Single-residue swaps in a nanobody designed against a ribosomal protein

The target is a ribosomal protein L18e/L15P domain-containing protein from Mesangiospermae.

Target sequence: MVIPPPERAARVTRFLKPYLLRMHFSNKYVSAQVIHSPTATVACSASSQEKLLRPDMGSTRDVAAAAKIGKLLGERLLLKGIPAVSIHMKREQKYHGKVKAVIDSVREAGVKLL

Starting nanobody sequence: EVQLVESGGGLVQPGGSLRLSCAASGRTFSIGAMAWFRQAPGQEREFVAGINLDNGFTLYADSVRGRFTNSRDNSKNTLYLQMNSLRAEDTAVYYCAALRRGYPLGSILNLDFDYWGQGTLVTVSS

Here is the predicted structure of the unmutated complex.
């Protein structure tokens, strides 16, 4: 009979927080992905390059575009039944500007930030 | 395999109402989300409304928010679209679509839904 081990922060965290939000910003476009860490697969994404968004997008790369992408990603996450994500910040990304716009808009759509 | 059958389309005057139905049959236990799309002649297919079948979260395109309402009959696996205050620009073939649970899609609002109906024509004309 195996007694359940106490929680181990590093390895257990992958299964307790399996959805990781990553953001990519280019000179022309904004994109964000939610990765399902245990399987290393993309669970959900949104990008200003999407054809379905072009009629509604005024810009594809600025802070306003980032906010629209964050809102769209949040809505898509909730439609897929993903209620919470953790944020992956790249070394060059800080919580301001476009990064802040994506993160805040995902939260404002109703997704919990872990 | 899942089969989706739309009904309720027809001719209606501007300002009028219609209720579309989508009946799902087959292996429906695997379906986690359903949605309505529409396509006008010469246009790309566009998202109209969607619902998560497990928790009831509902999403609407901005162009229909406040006028259209998604709902479902849990006992019959039927998705409804109540369309009020119809306008000429709402004229299109309306498609029902369904998405399996746990499907690793890049975008749920894409045309990558797993199952599609044949469509029902809605015409808004005076």
């Amino acid at each position: 009979m195996v007694i359940p081990p106490p929680e181990r922060a590093a390895r257990v965290t992958r299964f307790l927080k399996p959805y990781l939000l990553r953001m990519h910003f280019s000179n022309k476009y904004v994109s964000a992905q939610v990765i399902h860490s245990p399987t290393a697969t993309v669970a959900c994404s949104a990008s200003s390059q999407e054809k379905l968004l072009r009629p509604d997008m005024g810009s594809t790369r600025d802070v306003a575009a980032a906010a629209k992408i964050g809102k769209l990603l949040g809505e898509r996450l909730l439609l897929k039944g993903i209620p919470a994500v953790s944020i992956h910040m790249k070394r060059e990304q800080k919580y301001h500007g476009k990064v802040k716009a994506v993160i805040d808009s995902v939260r404002e759509a109703g997704v919990k930030l872990l | 395999e899942v089969q989706l059958v739309e009904s309720g389309g027809g001719l209606v005057q501007p300002g009028g109402s219609l209720r579309l139905s989508c009946a799902a049959s087959g292996r429906t236990f695997s379906i986690g989300a359903m949605a309505w799309f529409r396509q006008a002649p010469g246009q790309e297919r566009e998202f109209v409304a969607g619902i998560n079948l497990d928790n009831g979260f509902t999403l609407y395109a901005d162009s229909v928010r406040g006028r259209f309402t998604n709902s479902r009959d849990n006992s019959k696996n039927t998705l409804y679209l109540q369309m009020n205050s119809l306008r000429a620009e709402d004229t299109a073939v309306y498609y029902c679509a369904a998405l399996r649970r746990g499907y690793p899609l890049g975008s749920i609002l894409n045309l990558d839904f797993d199952y599609w109906g044949q469509g029902t024509l809605v015409t808004v004309s005076s």

All structures and binding effects described here are computed predictions, and none was measured experimentally.

Trial 1 makes the swap L59F in the binder's CDR2, and the variant ranks lower than the parent sequence (the best design so far, here the starting one). L59 packs against target E75, which lies in a helix. F59 yields no reliable pose, so its contacts are unknown, but a large, rigid ring may fit poorly in the space that leucine occupies.

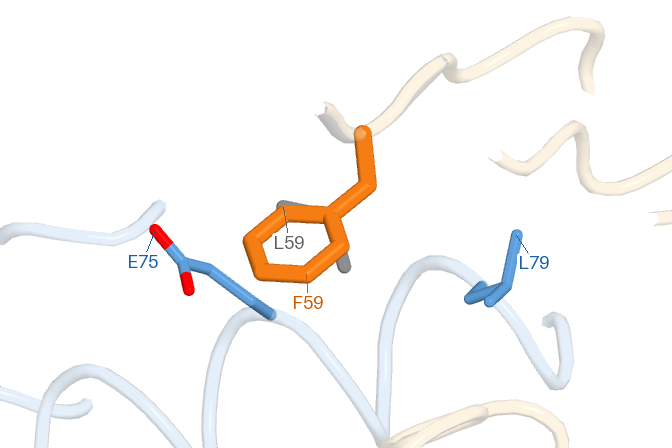
L59F laid onto the parent pose near target E75 and L79, with the old side chain gray, the new one orange and target residues blue. Only one of the repeated predictions is pictured each time, with dashes for its possible hydrogen bonds; the text counts only contacts that most of the models share.

Trial 2, N52Y in CDR2, is predicted to impair binding. N52 rests against target L79 and forms a hydrogen bond to its backbone. The tyrosine variant cannot be placed with confidence. A plausible reading is that the short amide reaches the target backbone at a distance that the much longer tyrosine cannot match.

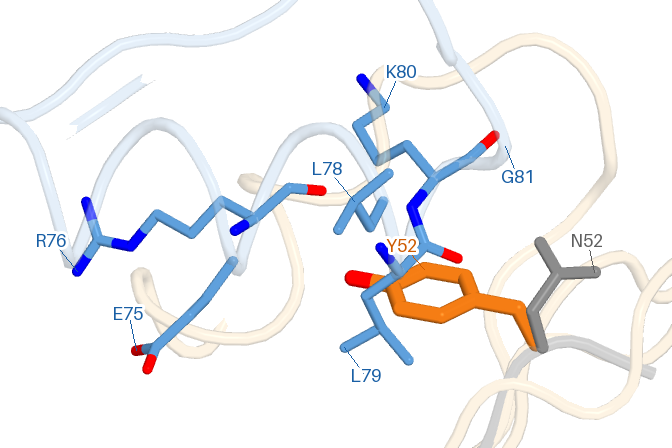
N52Y laid onto the parent pose, with target E75, R76 and L78 through G81.

In trial 3, the CDR2 swap L59I gives a predicted loss. Leucine's packing on target E75 gives way to an uncertain pose. Isoleucine has the same volume and is similarly hydrophobic, but branches closer to the backbone, which suggests that shape matters at this position.

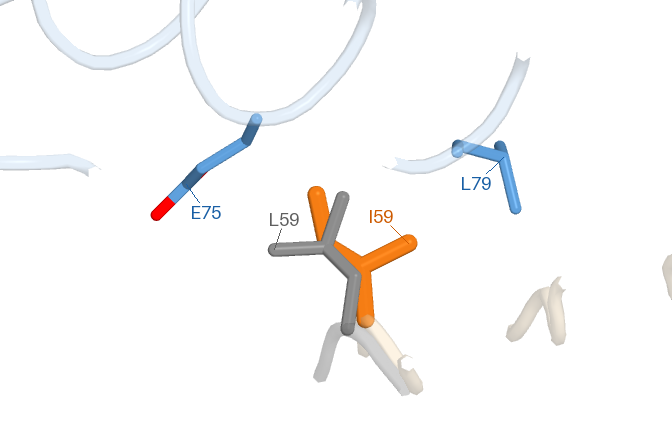
L59I beside target E75 and L79.

Trial 4 introduces N55Y in CDR2, and predicted affinity is lower. N55 only grazes target G81, a loop residue, and no dependable pose emerges for Y55. Tyrosine might crowd this edge of the site, although so light an original contact explains little.

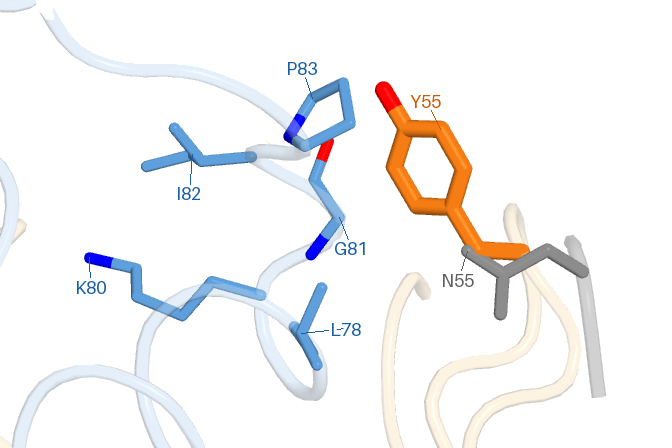
N55Y laid onto the parent pose, with target L78, K80, G81, I82 and P83.

The predicted effect of A33E, the CDR1 swap in trial 5, is negative. A33 lies just within reach of target L79, and the placement of the glutamate variant is unresolved. A carboxylate next to leucine would probably lose contact with water and receive little in return from its nonpolar neighbor.

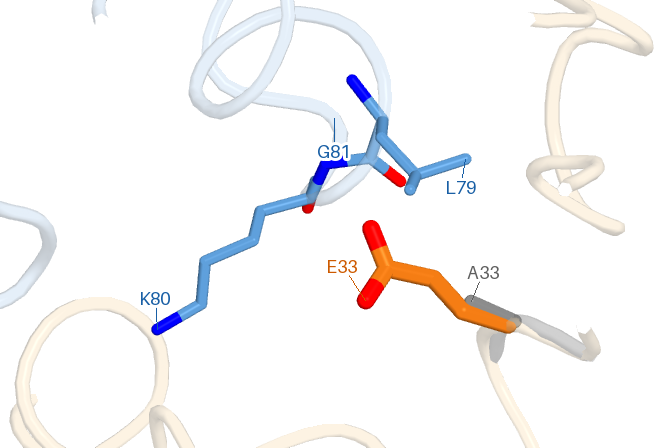
A33E laid onto the parent pose, with target L79, K80 and G81.

Trial 6, D114A in CDR3, is predicted to improve binding. Neither aspartate nor alanine makes a persistent contact with the target, so contacts do not explain the result. Removing the charge could act indirectly on the conformation of the loop. D114A is carried forward into the parent sequence.

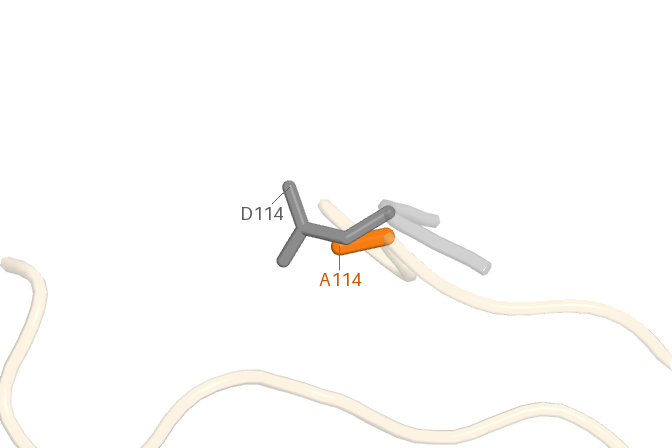
D114A, with no target residue near enough to be drawn.

With G106P in CDR3, the variant of trial 7 ranks lower. G106 forms a hydrogen bond with target V42, backbone to backbone, whereas the proline variant has no trustworthy pose. Proline lacks an amide hydrogen and restricts backbone angles, and either property could hinder pairing with this target strand.

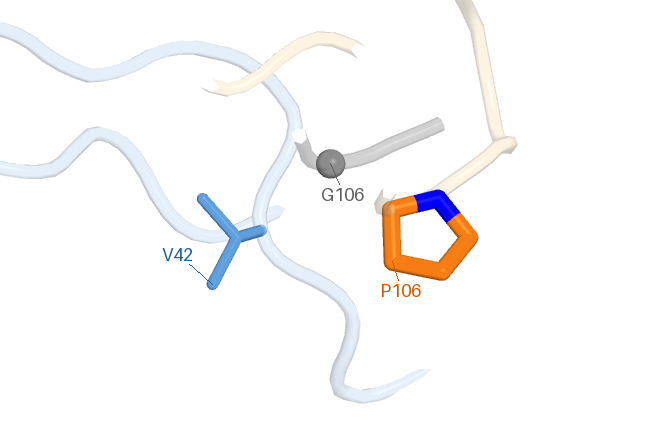
G106P beside target V42.

Trial 8 makes the CDR3 swap D112Q, for a predicted loss. D112 has no lasting contact with the target, and the Q112 complex is too uncertain to interpret, leaving the cause open. Read alongside D114A, the result shows that removing a negative charge from CDR3 is not always favored.

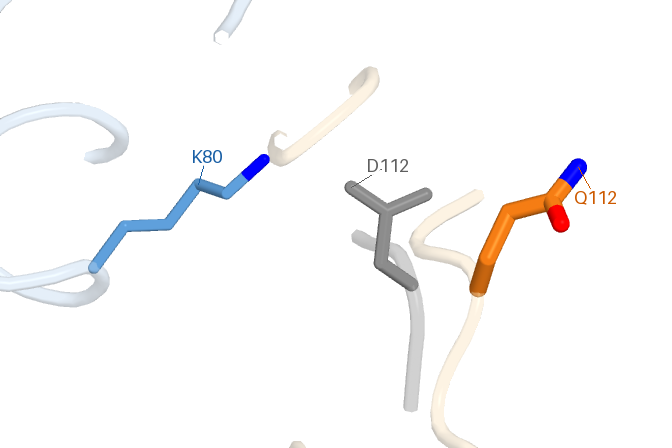
D112Q laid onto the parent pose, with target K80.

Predicted affinity is lower with L111V, the CDR3 swap in trial 9. L111 does not consistently touch the target, and the valine variant is not reliably positioned. Leucine may help support the loop, but the interface contacts offer no explanation.

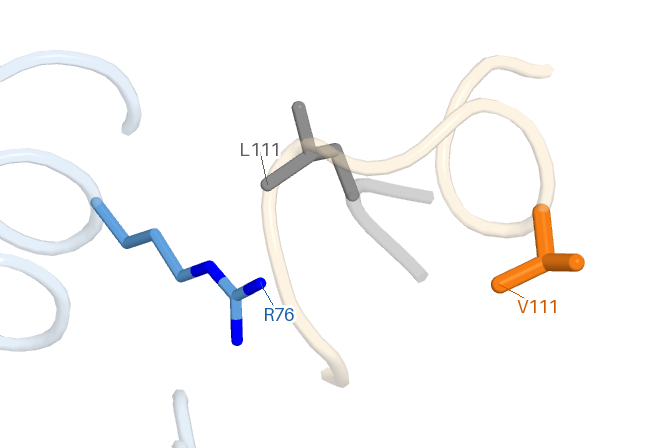
L111V laid onto the parent pose, with target R76.

In trial 10, F57L in CDR2 brings a large predicted loss. The F57 ring lies against target L78 and L79, a hydrophobic patch on the helix, and no convincing pose is found with L57. Because leucine is also nonpolar, the result suggests that this patch needs the reach or the broad face of the ring in addition to hydrophobicity.

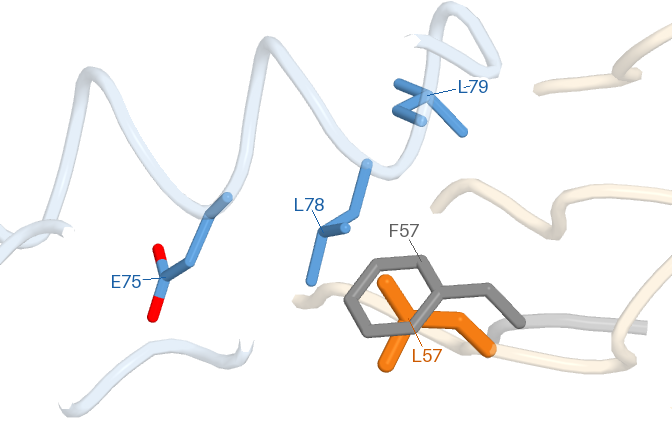
F57L beside target E75, L78 and L79.

Trial 11 repeats L59F, now in the presence of A114, and the variant ranks far lower than the parent sequence. L59 still packs against target E75, and the phenylalanine variant again lacks a dependable pose. The agreement between the two backgrounds supports the inference that the ring fits poorly here.

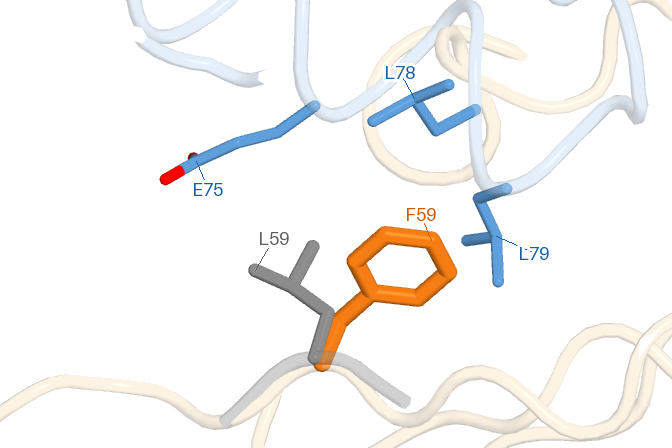
L59F laid onto the parent pose, with target E75, L78 and L79.

Trial 12 introduces L99I in CDR3, and the predicted effect is negative. L99 brushes target L79 and K80, while the contacts of I99 cannot be assigned with confidence. Moving the branch point may disturb the base of CDR3, though these faint contacts do not establish a cause.

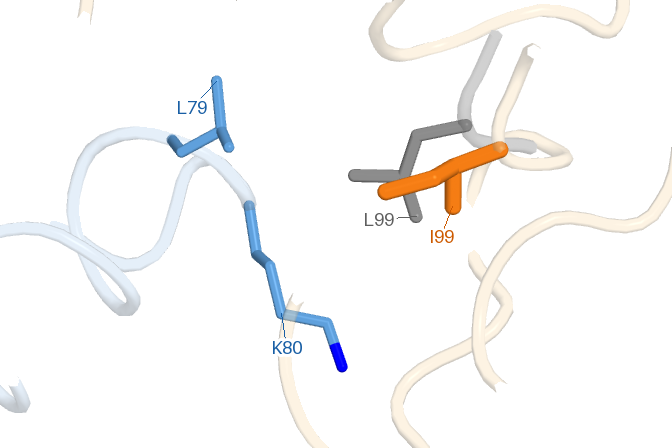
L99I beside target L79 and K80.

In trial 13, the CDR1 swap A33V gives a predicted gain. Alanine scarcely reaches target L79, whereas valine packs against it. The pose also shifts. Binder Y103 regains a backbone hydrogen bond to target K80 that was present in the starting design, and the backbone of binder L105 pairs with those of target strand residues A43 and S45. Unlike glutamate, valine adds only nonpolar bulk, which plausibly fills a gap beside L79 and helps seat CDR3 along the strand. A33V joins D114A in the parent sequence.

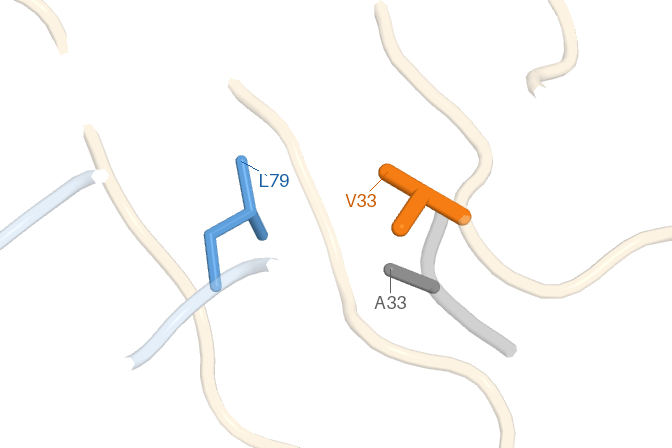
A33V beside target L79.

Trial 14, S107A in CDR3, is predicted to impair binding severely. S107 forms a hydrogen bond to target R76 in the starting design, but in the current parent sequence it only skims target E50 and R76. The alanine variant has no reliable pose. Such light contacts do not account for a loss this large, though the hydroxyl may help organize the loop near these charged residues.

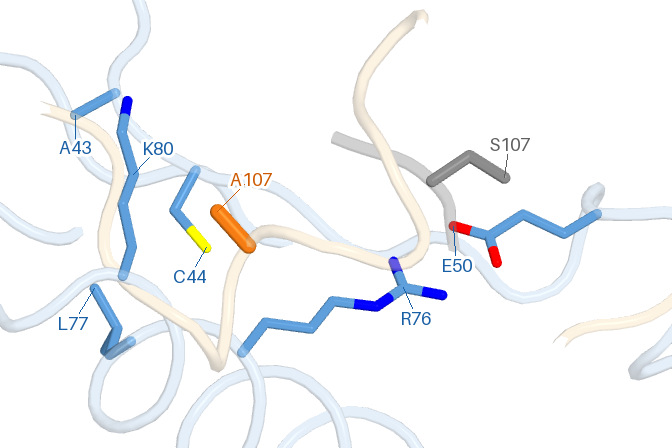
S107A laid onto the parent pose, with target A43, C44, E50, R76, L77 and K80.

Trial 15 makes the swap V33F in CDR1, and predicted affinity is much lower. V33 sits against target L79, while the F33 variant cannot be confidently placed. Valine now outranks alanine and phenylalanine, and glutamate ranks below alanine. Together these results suggest a small nonpolar space that alanine underfills and phenylalanine overfills.

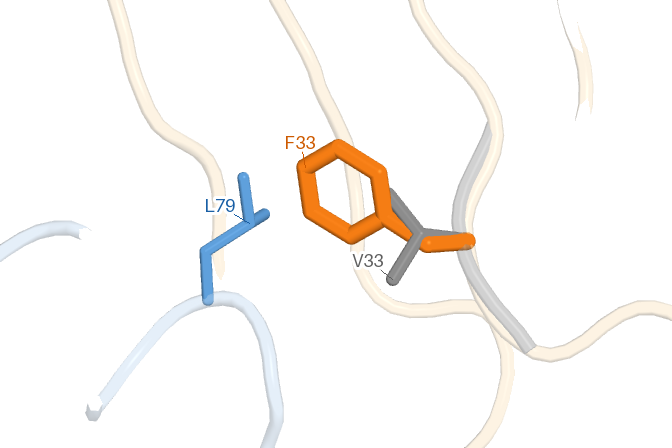
V33F laid onto the parent pose, with target L79.

In trial 16, F57L is repeated on the parent sequence carrying V33, and the predicted effect is strongly negative. F57 still covers target L78 and L79, and the leucine variant's pose is again uncertain. The added packing of V33 on L79 apparently cannot substitute for the ring.

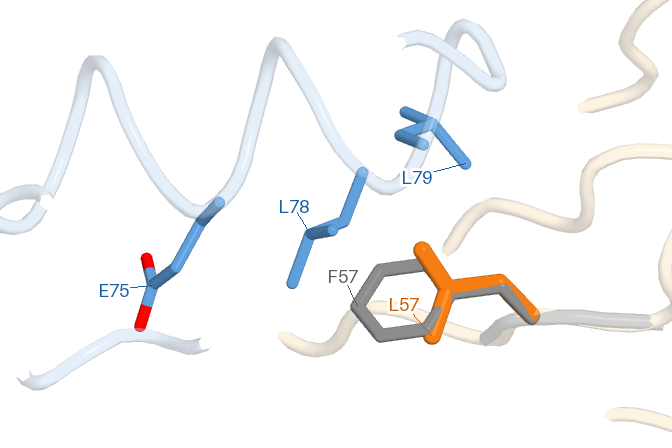
F57L laid onto the parent pose, with target E75, L78 and L79.

With I108N in CDR3, the variant of trial 17 ranks far higher. I108 packs against target R76, yet N108 keeps no stable contact with the target. The new contacts appear at the neighboring binder residue, S107, which gains a backbone hydrogen bond to target S45 and packs against target E50. Exchanging a branched hydrophobic side chain for a polar one that tolerates more backbone conformations may let the loop settle along the target strand. On this reading, the fit of the loop is worth more than the lost packing. I108N is carried forward.

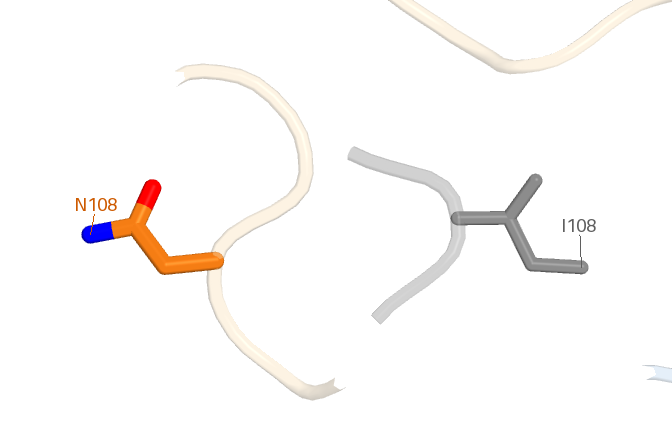
I108N, with the old binder laid onto the new pose and no target residue near enough to be drawn.

Trial 18, L59N in CDR2, is predicted to impair binding. Where leucine packs against target E75, asparagine makes only glancing contact with E75 and L79. Binder framework residue R65 gains a salt bridge to target E75, which evidently does not compensate. Since phenylalanine and isoleucine also rank lower, the position seems to favor both the shape and the nonpolar surface of leucine, which can lie along the aliphatic part of glutamate.

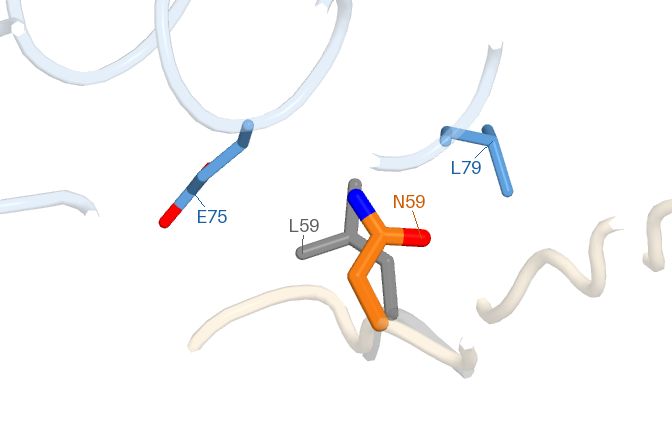
L59N beside target E75 and L79.

Trial 19 introduces G102Q in CDR3 and gives a predicted loss. G102 lightly touches target K80, whereas Q102 has no persistent target contact, although binder L59 gains packing on target L79. Glycine may permit a turn that glutamine makes less easily, but the contacts alone do not settle the matter.

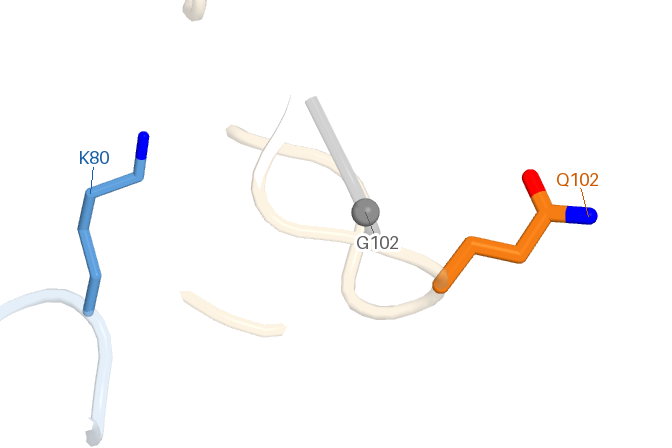
G102Q beside target K80.

The best design overall is that of trial 17, which carries A33V, I108N and D114A. It ranks far higher than the starting design, and its interface is predicted with confidence.

Final nanobody sequence: EVQLVESGGGLVQPGGSLRLSCAASGRTFSIGVMAWFRQAPGQEREFVAGINLDNGFTLYADSVRGRFTNSRDNSKNTLYLQMNSLRAEDTAVYYCAALRRGYPLGSNLNLDFAYWGQGTLVTVSS

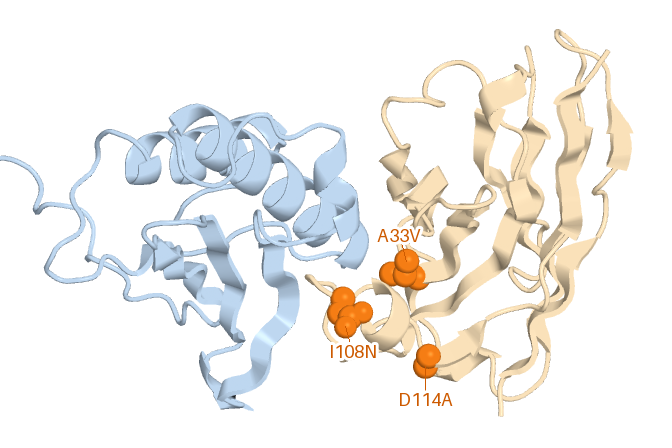
The final complex, with the target pale blue, the binder pale orange and the side chains changed by A33V, I108N and D114A as orange spheres.

The predictions favor a binder that surrounds the hydrophobic patch at target L78 and L79 with closely fitted side chains. These are an aromatic ring at binder position 57, a modest nonpolar side chain such as valine at 33, and a short amide at 52 that bonds to the L79 backbone. Leucine at binder position 59 packs on nearby target E75. From the framework, F47 packs on target L79 and D62 forms a salt bridge with target K71, while R65 places a like charge close to that lysine. None of these framework positions is tested by a swap.

The predictions also favor a CDR3 that engages the target through its backbone. Binder L105 pairs with target A43 and S45 while its side chain packs on target R76, L79 and K80. Binder Y103, G106 and S107 make backbone hydrogen bonds to target K80, R76 and S45, respectively, and S107 also forms a hydrogen bond to target E50. Binder P104 and L109 add packing on target V42 and L52. The loop ranks best with glycine at 102 and 106, serine at 107, asparagine at 108 and alanine at 114, although the last two make no steady contact.

The swaps to avoid most, judging by the predicted losses, are those that remove the ring at 57 or the hydroxyl at 107, or that put phenylalanine at 33 or 59. The predictions also disfavor a negative charge at 33, tyrosine at 52 or 55, proline at 106, glutamine at 102 or 112, asparagine at 59, and side chains branched next to the backbone in place of the leucines at 59, 99 and 111.